# Variants of a nanobody against Transcription elongation factor 1 homolog

The target is Transcription elongation factor 1 homolog from *Chloropicon*.

Target sequence: MGKRKSSAPPPAKKKQPKVPTIFDCPFCQRKKSVTAELRHKTGTARIECRHCKAYYDCEINSLSEPIDVYSEWIDKCEQENEDYDE

Starting nanobody sequence: QVQLVESGGGLVQPGGRLRLSCAASGFNIRLAYLQWYRQSPGTERELVAAINGGNGATDYGDSVKGRFTISRDNAKTTVYLEMNSLKPEDTATYYCSAYVLFEQYWGRGTQVTVSS

This is the structural model for those sequences.
Amino acid sequence: MGKRKSSAPPPAKKKQPKVPTIFDCPFCQRKKSVTAELRHKTGTARIECRHCKAYYDCEINSLSEPIDVYSEWIDKCEQENEDYDE
Amino acid sequence: QVQLVESGGGLVQPGGRLRLSCAASGFNIRLAYLQWYRQSPGTERELVAAINGGNGATDYGDSVKGRFTISRDNAKTTVYLEMNSLKPEDTATYYCSAYVLFEQYWGRGTQVTVSS
């Protein structure tokens, strides 16, 4: 019983909007200047702007994607700025 | 409330020097991109210098490179522009600006006039 031999073609997959892997810098505002490097072997990531060199280091898991690292960076910036309210 | 207050402008002779200050409050300067812009009558506002408040990386407009220095003092929450070898064409209103989490804020400006 071989396994797996499908007698029907798989359904045509609609093209999904692409999840971004390059982002705008929260510091210098340069468009498409920020990329994340995810090191799954060590469970770490660095996201960095190529223009102003702003960066963020964090821990990741096997499900992490570049957008998750970017979102964490933005959240950290928001949290730290709230410490200066009034 | 984000606030940027410039000071240190004035009248100076060609070849002179001047130091502008921008007192910042209401945000974490280490998480901001701080800038000096200038504008002369009849021209568009132009970037003079910028500094990443966290890592200190700088950028300069071509017309001021080598003559102007941007810096910051995170303890005093202040950004500086040291202007040397001033020329009449440096005459302008100088504005402090900050990007904080994708929003841009402006001070009211300080006048620098370079004239004999």
């Amino acid at each position: 019983m071989g396994k797996r031999k499908s007698s029907a073609p798989p359904p045509a997959k609609k093209k999904q909007p692409k999840v971004p892997t390059i982002f705008d810098c929260p510091f210098c505002q340069r468009k498409k200047s920020v990329t994340a490097e995810l090191r799954h072997k060590t469970g770490t990531a660095r996201i960095e702007c190529r223009h102003c060199k702003a960066y963020y280091d964090c821990e990741i898991n096997s499900l992490s994607e570049p957008i998750d690292v970017y979102s964490e960076w933005i959240d950290k910036c928001e949290q730290e700025n709230e410490d200066y309210d009034e | 409330q984000v606030q940027l207050v410039e000071s240190g402008g004035g009248l100076v002779q060609p070849g002179g020097r001047l130091r502008l200050s921008c007192a910042a409050s209401g945000f974490n300067i280490r998480l901001a991109y701080l800038q000096w812009y200038r504008q002369s009558p009849g021209t568009e506002r132009e970037l003079v210098a910028a500094i990443n408040g966290g890592n200190g990386a700088t950028d300069y407009g071509d017309s001021v490179k080598g003559r102007f220095t941007i810096s910051r003092d995170n303890a005093k929450t202040t950004v500086y522009l040291e202007m040397n070898s001033l020329k009449p064409e440096d005459t302008a209103t100088y504005y402090c600006s900050a990007y904080v989490l994708f929003e841009q804020y402006w001070g009211r400006g300080t006048q620098v006039t370079v004239s004999s």

Both the structures and the effects on binding described here were computed, by a structure prediction model and its scoring of the interface, and none was measured.

## CDR2 and its surroundings, facing Cys52 and Lys53

The first variant carried the mutation Ala57→Val in CDR2 of the starting design, which served as the first template (residues are numbered sequentially along each chain). It was predicted to strengthen binding. In the starting design, the small side chain of Ala57 only grazed the target's Cys52. Val57 lay against both Cys52 and Lys53 of the target, and the larger nonpolar side chain probably covered more of this strand. Val57 was carried forward into the template.

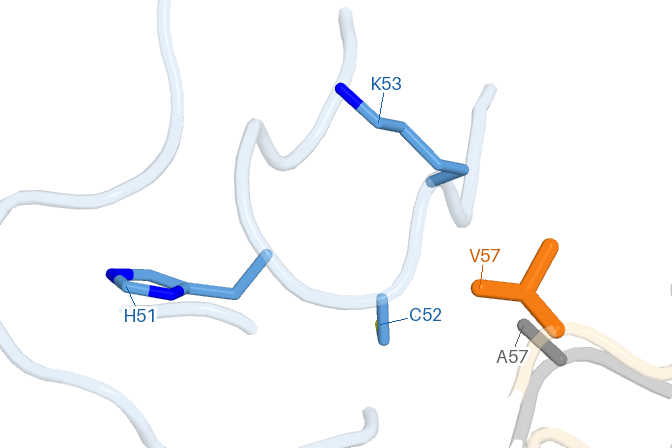
Close-up of Ala57→Val, with the old side chain in gray, the new one in orange and target residues His51, Cys52 and Lys53 in blue. Throughout, dashed lines are the polar contacts of just the one model drawn; the text counts only contacts that most of the models share.

The next variant combined Asn55→Gly in CDR2 with Tyr99→Ile in CDR3, and its predicted affinity fell. In the template, the Asn55 side chain was hydrogen-bonded to the backbone of the target's Cys52 and Lys53, whereas Gly55 made no steady contact with the target. Ile99 kept the contact that Tyr99 had made with the target's Gln29 and added one with Phe27. Nearby, Leu101 and Phe102 of the binder each gained a backbone-to-backbone hydrogen bond with the target's Pro26, and Phe102 also touched Asp24. The lost polar contacts of Asn55 may explain the decline, since glycine has no side chain to replace them, but this variant could not separate the two mutations. The template was unchanged.

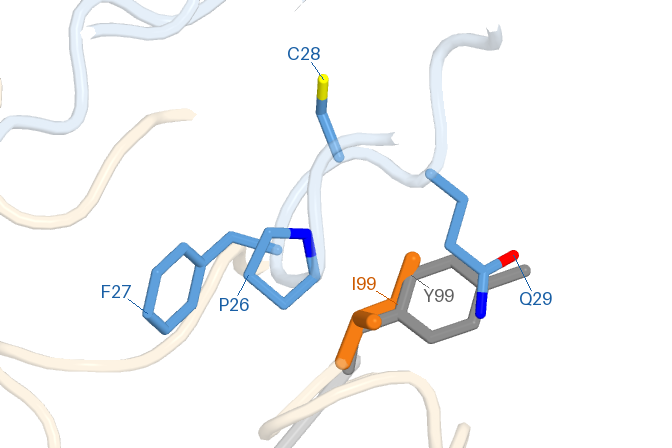
Close-up of Tyr99→Ile, with target residues Pro26, Phe27, Cys28 and Gln29.

Gly26→Ser, at the start of CDR1, left predicted affinity about the same. Both Gly26 and Ser26 came only marginally near the target's Tyr84. Elsewhere, the side chain of the binder's Asn52 lost its hydrogen bond to the backbone of Cys52. A position so far out on the rim probably has little influence when the change is this small. Gly26 was retained.

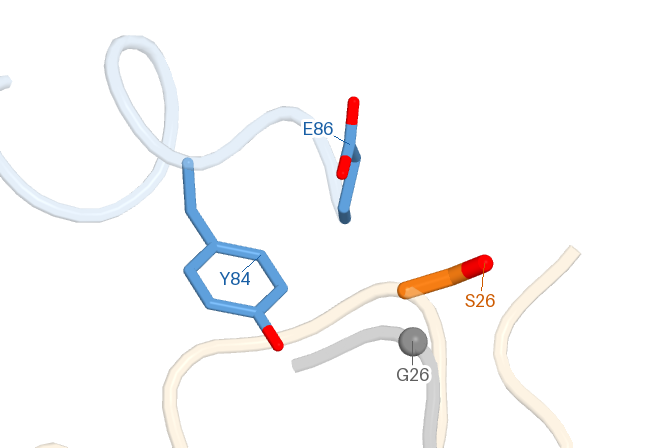
Close-up of Gly26→Ser, with target residues Tyr84 and Glu86.

Val57→Thr returned to the CDR2 position that faces Cys52 and Lys53, and predicted binding was essentially unchanged. Thr57 kept the contacts of Val57 with both target residues, and its side chain added a hydrogen bond to the backbone of Cys52. Valine and threonine are similar in size, so the gain of a polar contact may have been offset by the loss of nonpolar surface. The template kept Val57.

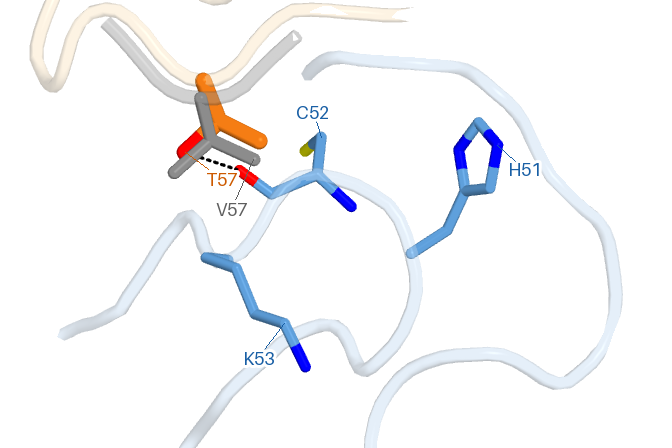
Close-up of Val57→Thr, with target residues His51, Cys52 and Lys53.

With Asn55→Leu, also in CDR2, the variant was predicted to bind more weakly than the template. The hydrogen bonds from the Asn55 side chain to the backbone of Cys52 and Lys53 disappeared. Leu55 instead rested against the target's Lys53 and Tyr55. A plausible reading is that leucine, which cannot form hydrogen bonds through its side chain, left the polar backbone of this strand unsatisfied. Asn55 stayed in the template.

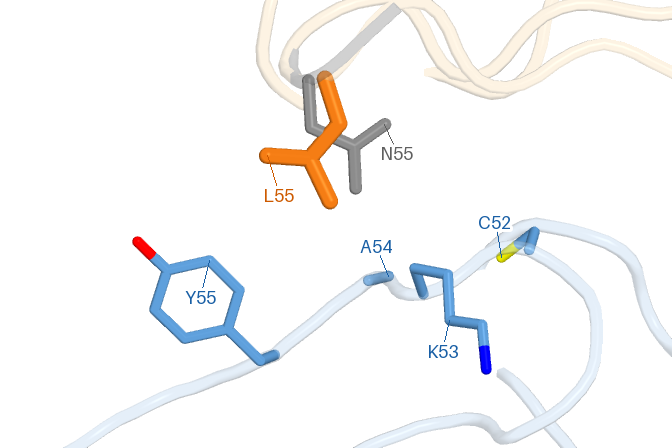
Close-up of Asn55→Leu, with target residues Cys52, Lys53, Ala54 and Tyr55.

## The centre of CDR1 and position 101 of CDR3

Tyr33→Met, in CDR1, was predicted to weaken binding severely. In the template, Tyr33 sat among the target's Phe27, Cys28 and Cys52. The model did not place Met33 with any confidence, so its contacts cannot be described. The aromatic ring of tyrosine may be needed to hold this central region together, an inference that rests on the loss of a well-defined arrangement. The template retained Tyr33.

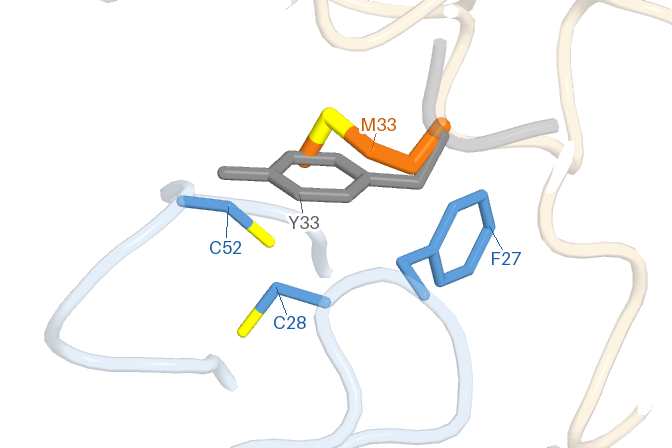
Close-up of Tyr33→Met, with target residues Phe27, Cys28 and Cys52.

Leu101→Val, in CDR3, gave a predicted affinity close to that of the template. Leu101 had touched the target's Cys77 and Glu78, and its backbone was hydrogen-bonded to Gln29. Val101 preserved the two side-chain contacts, but the backbone hydrogen bond was gone. Valine is smaller than leucine yet still nonpolar, which may be why it was tolerated. Leu101 remained in place.

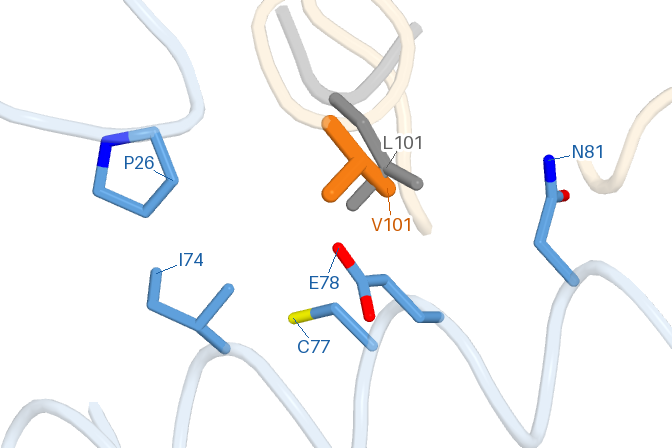
Close-up of Leu101→Val, with target residues Pro26, Ile74, Cys77, Glu78 and Asn81.

Ile29→Met, in CDR1, was predicted to strengthen binding. Neither side chain made a steady contact with the target, and no other contact changed, so the modelled interface offers no explanation for the gain. Met29 joined the template.

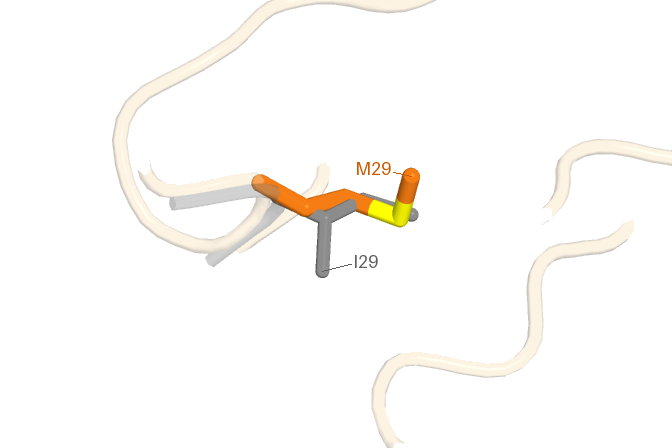
Close-up of Ile29→Met, where no target residue is close enough to be drawn.

Leu31→His, two residues further along CDR1, was predicted to weaken binding. Leu31 had rested on Glu80 and Asn81 in a helix of the target. His31 formed a hydrogen bond to Glu80 and stayed in contact with it, but no longer touched Asn81. In CDR3, the backbone of Leu101 gained a hydrogen bond to Gln29, while Phe102 lost its contact with that residue. The new polar contacts apparently did not make up for the lost nonpolar side chain. The template kept Leu31.

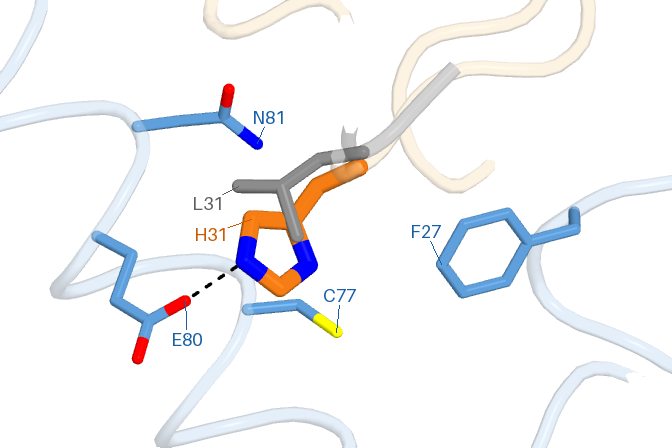
Close-up of Leu31→His, with target residues Phe27, Cys77, Glu80 and Asn81.

Leu101→Ile brought a different nonpolar residue to position 101, and predicted affinity rose. Ile101 kept the contacts with the target's Cys77 and Glu78 and added one with Asn81, while the binder's Leu31 came to rest on Cys77. Isoleucine matches leucine in size but branches closer to the backbone, and this shape may suit the helix better. Valine shares that branching but is smaller, in keeping with its neutral result. Ile101 was carried forward.

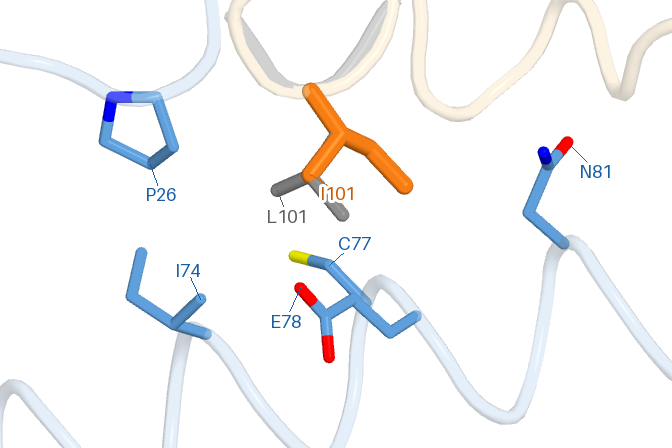
Close-up of Leu101→Ile, with target residues Pro26, Ile74, Cys77, Glu78 and Asn81.

## The start of CDR1 and the CDR3 loop

Phe27→Trp, at the start of CDR1, caused a large drop in predicted affinity. Phe27 of the binder had only skimmed the target's Asn81 and Tyr84. With Trp27, the backbone at this position formed a hydrogen bond to Tyr84, but the neighbouring Asn28 lost its backbone hydrogen bond to Asn81, and Tyr99 moved off Cys28. The bulkier tryptophan may have disturbed its surroundings, although these modest changes do not fully account for so large a drop. Phe27 stayed in the template.

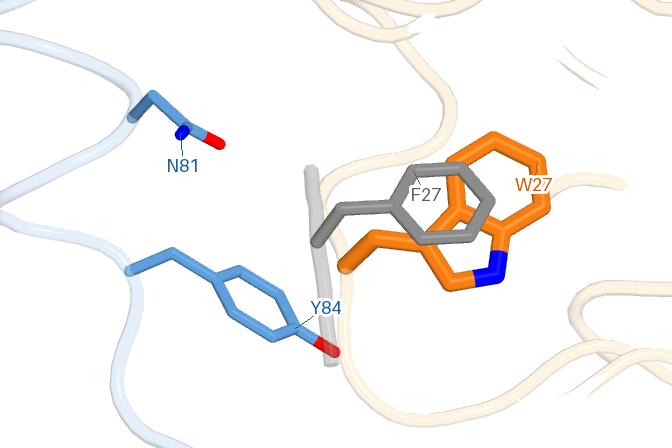
Close-up of Phe27→Trp, with target residues Asn81 and Tyr84.

Gly26→Arg in CDR1 was paired with Phe102→Leu in CDR3, and the double variant was predicted to bind far more weakly. Position 26 merely brushed the target's Glu86 both before and after the change. Phe102 had been in contact with Cys25, Pro26 and Ile74 of the target, and Leu102 retained only Pro26. The smaller, non-aromatic side chain probably filled this pocket less well, but the mutations were not separated, so a contribution from Arg26 cannot be excluded. Neither was kept.

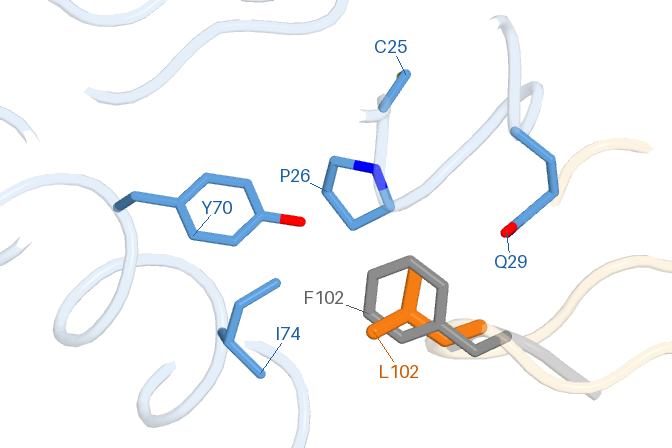
Close-up of Phe102→Leu, with target residues Cys25, Pro26, Gln29, Tyr70 and Ile74.

Tyr33→Ser, at the centre of CDR1, greatly reduced predicted affinity. The contacts of Tyr33 with Phe27, Cys28 and Cys52 of the target shrank to a marginal one with Phe27. Tyr99 gained a contact with Phe27, and Phe102 a backbone-to-backbone hydrogen bond with Pro26, while the Asn52 side chain lost its hydrogen bond to the Cys52 backbone. Serine is probably too small to fill the space left by the ring. Tyr33 was retained.

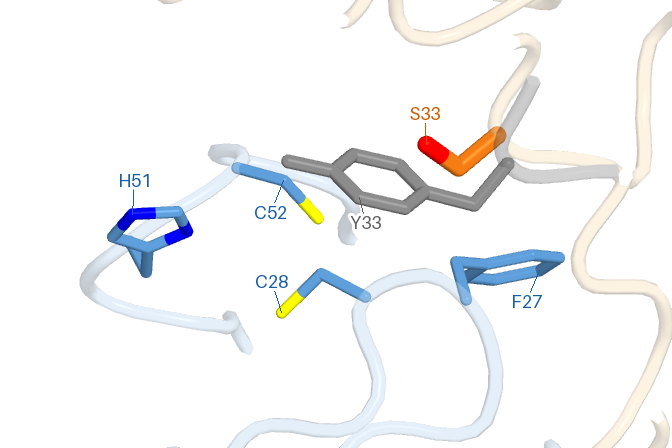
Close-up of Tyr33→Ser, with target residues Phe27, Cys28, His51 and Cys52.

Tyr99→Glu, in CDR3, produced no clear change in predicted binding. Tyr99 had touched the target's Cys28 and Gln29, and Glu99 kept only Gln29. Val57 lost its contact with Cys52. In return, Ile101 formed a backbone-to-backbone hydrogen bond with Pro26, and the backbone of the binder's Glu103 formed one to Gln29. These gains may have balanced the losses. The template kept Tyr99.

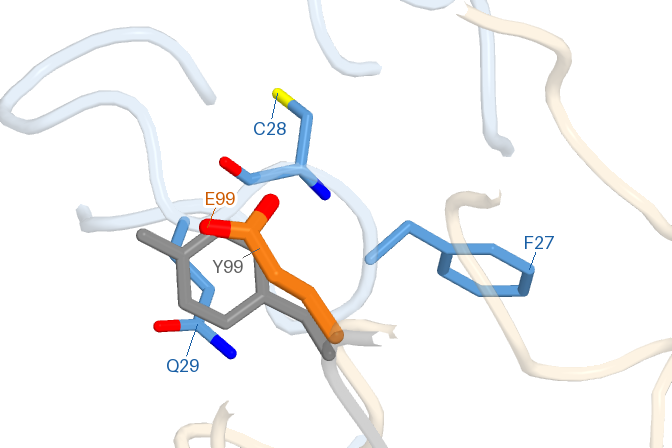
Close-up of Tyr99→Glu, with target residues Phe27, Cys28 and Gln29.

## The acidic helical face of the target

Phe27→Trp in CDR1 was combined with Val100→Arg in CDR3, and this double variant was predicted to strengthen binding. Trp27 again formed its backbone hydrogen bond to Tyr84. Val100 had barely met the target's Asn81, whereas Arg100 lay against it and formed a salt bridge with Asp85. The binder's Arg30 gained a salt bridge with Glu80, and the Asn28 side chain formed hydrogen bonds to Glu80 and Asn81 in place of its former backbone bond to Asn81. Leu31 lost contact with Asn81, and Tyr99 with Cys28. Since Trp27 alone had been strongly unfavourable in the same template, Arg100 evidently made the difference in its presence, probably by bringing positive charge to an acidic surface. Arg100 without Trp27 was not examined. Both mutations entered the template.

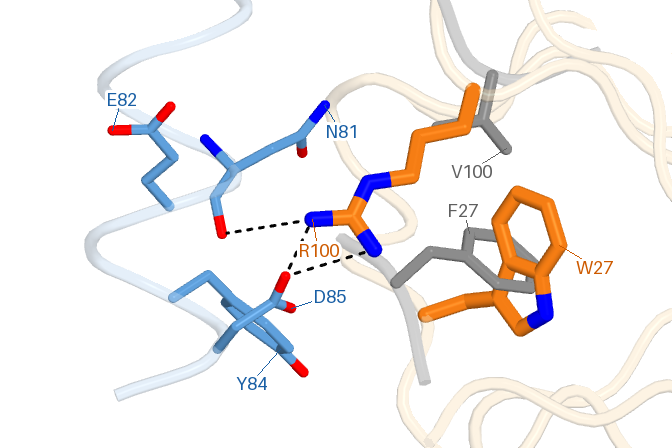
Close-up of Phe27→Trp/Val100→Arg, with target residues Asn81, Glu82, Tyr84 and Asp85.

Leu31→Asp, in CDR1, was predicted to weaken binding drastically. Leu31 now touched Phe27, Cys77 and Glu80 of the target. Asp31 lost these contacts and placed a negative charge close to that of Glu80. The side-chain hydrogen bonds of Asn28 to Glu80 and Asn81 vanished, as did the salt bridge between Arg30 and Glu80. Repulsion between like charges is a likely cause, together with the loss of nonpolar contact. Leu31 was kept.

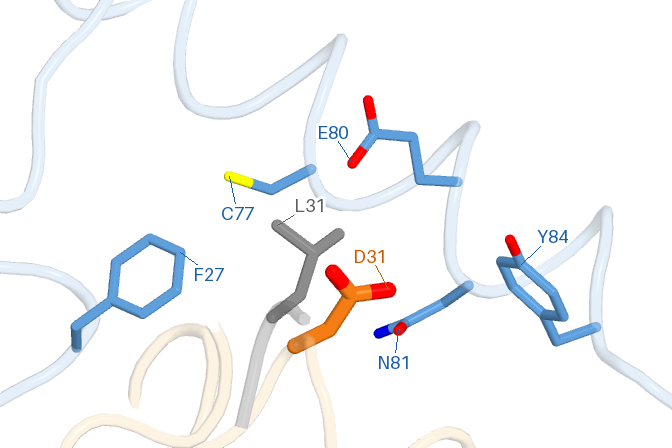
Close-up of Leu31→Asp, with target residues Phe27, Cys77, Glu80, Asn81 and Tyr84.

Leu31→Val, at the same position, lowered predicted affinity, though less severely than aspartate. Val31 still touched Phe27 and Glu80 but no longer reached Cys77, and Asn28 again lost its side-chain hydrogen bonds to Glu80 and Asn81. The shorter side chain probably left part of the surface uncovered. The template was not altered.

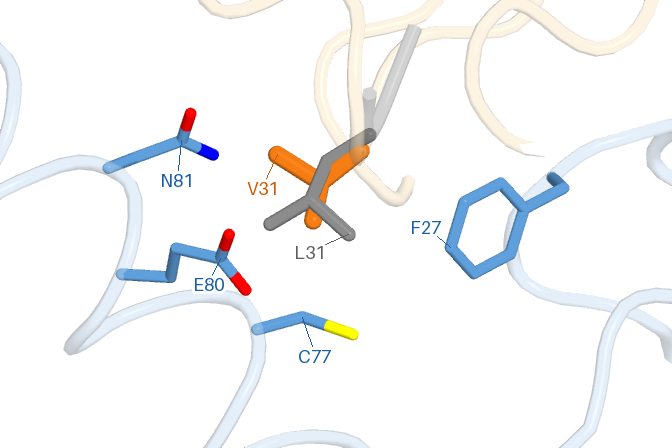
Close-up of Leu31→Val, with target residues Phe27, Cys77, Glu80 and Asn81.

## The final design

The best design overall was therefore the template carrying Trp27, Met29, Val57, Arg100 and Ile101. Its predicted affinity was far higher than that of the starting design, and its interface was modelled with confidence.

Final nanobody sequence: QVQLVESGGGLVQPGGRLRLSCAASGWNMRLAYLQWYRQSPGTERELVAAINGGNGVTDYGDSVKGRFTISRDNAKTTVYLEMNSLKPEDTATYYCSAYRIFEQYWGRGTQVTVSS

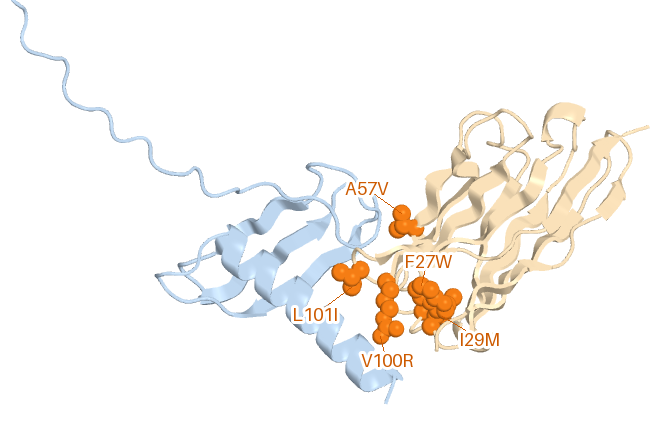
The whole final complex, with the target in pale blue, the binder in pale orange and the side chains that differ from the starting design as orange spheres.

## What this target wants from a binder

The predictions favored a nonpolar and aromatic core surrounded by well-placed polar and positively charged groups. At the centre, Tyr33 met Phe27, Cys28 and Cys52 of the target, and neither methionine nor serine could replace it. Beside it, position 31 called for leucine: valine, histidine and aspartate were all predicted to be worse. Position 101 accepted several nonpolar residues, with isoleucine ahead of leucine and valine. Phe102 appeared valuable against Pro26 and Ile74, although its replacement was seen only alongside Arg26.

Along the target's Cys52–Lys53 strand, the predictions favored a side chain at position 55 that can hydrogen-bond to the backbone, as asparagine did. Leucine was worse there, as was glycine in a double variant. Position 57 preferred valine or threonine to alanine.

Near Glu80 and Asp85, positive charge was favored, as with Arg30 and Arg100, and a negative charge at position 31 was best avoided. Trp27 was favorable only together with Arg100. Position 99 was more permissive, since tyrosine and glutamate performed alike, and serine was tolerated at position 26. The benefit of Met29 remained unexplained and is a weaker basis for a general rule.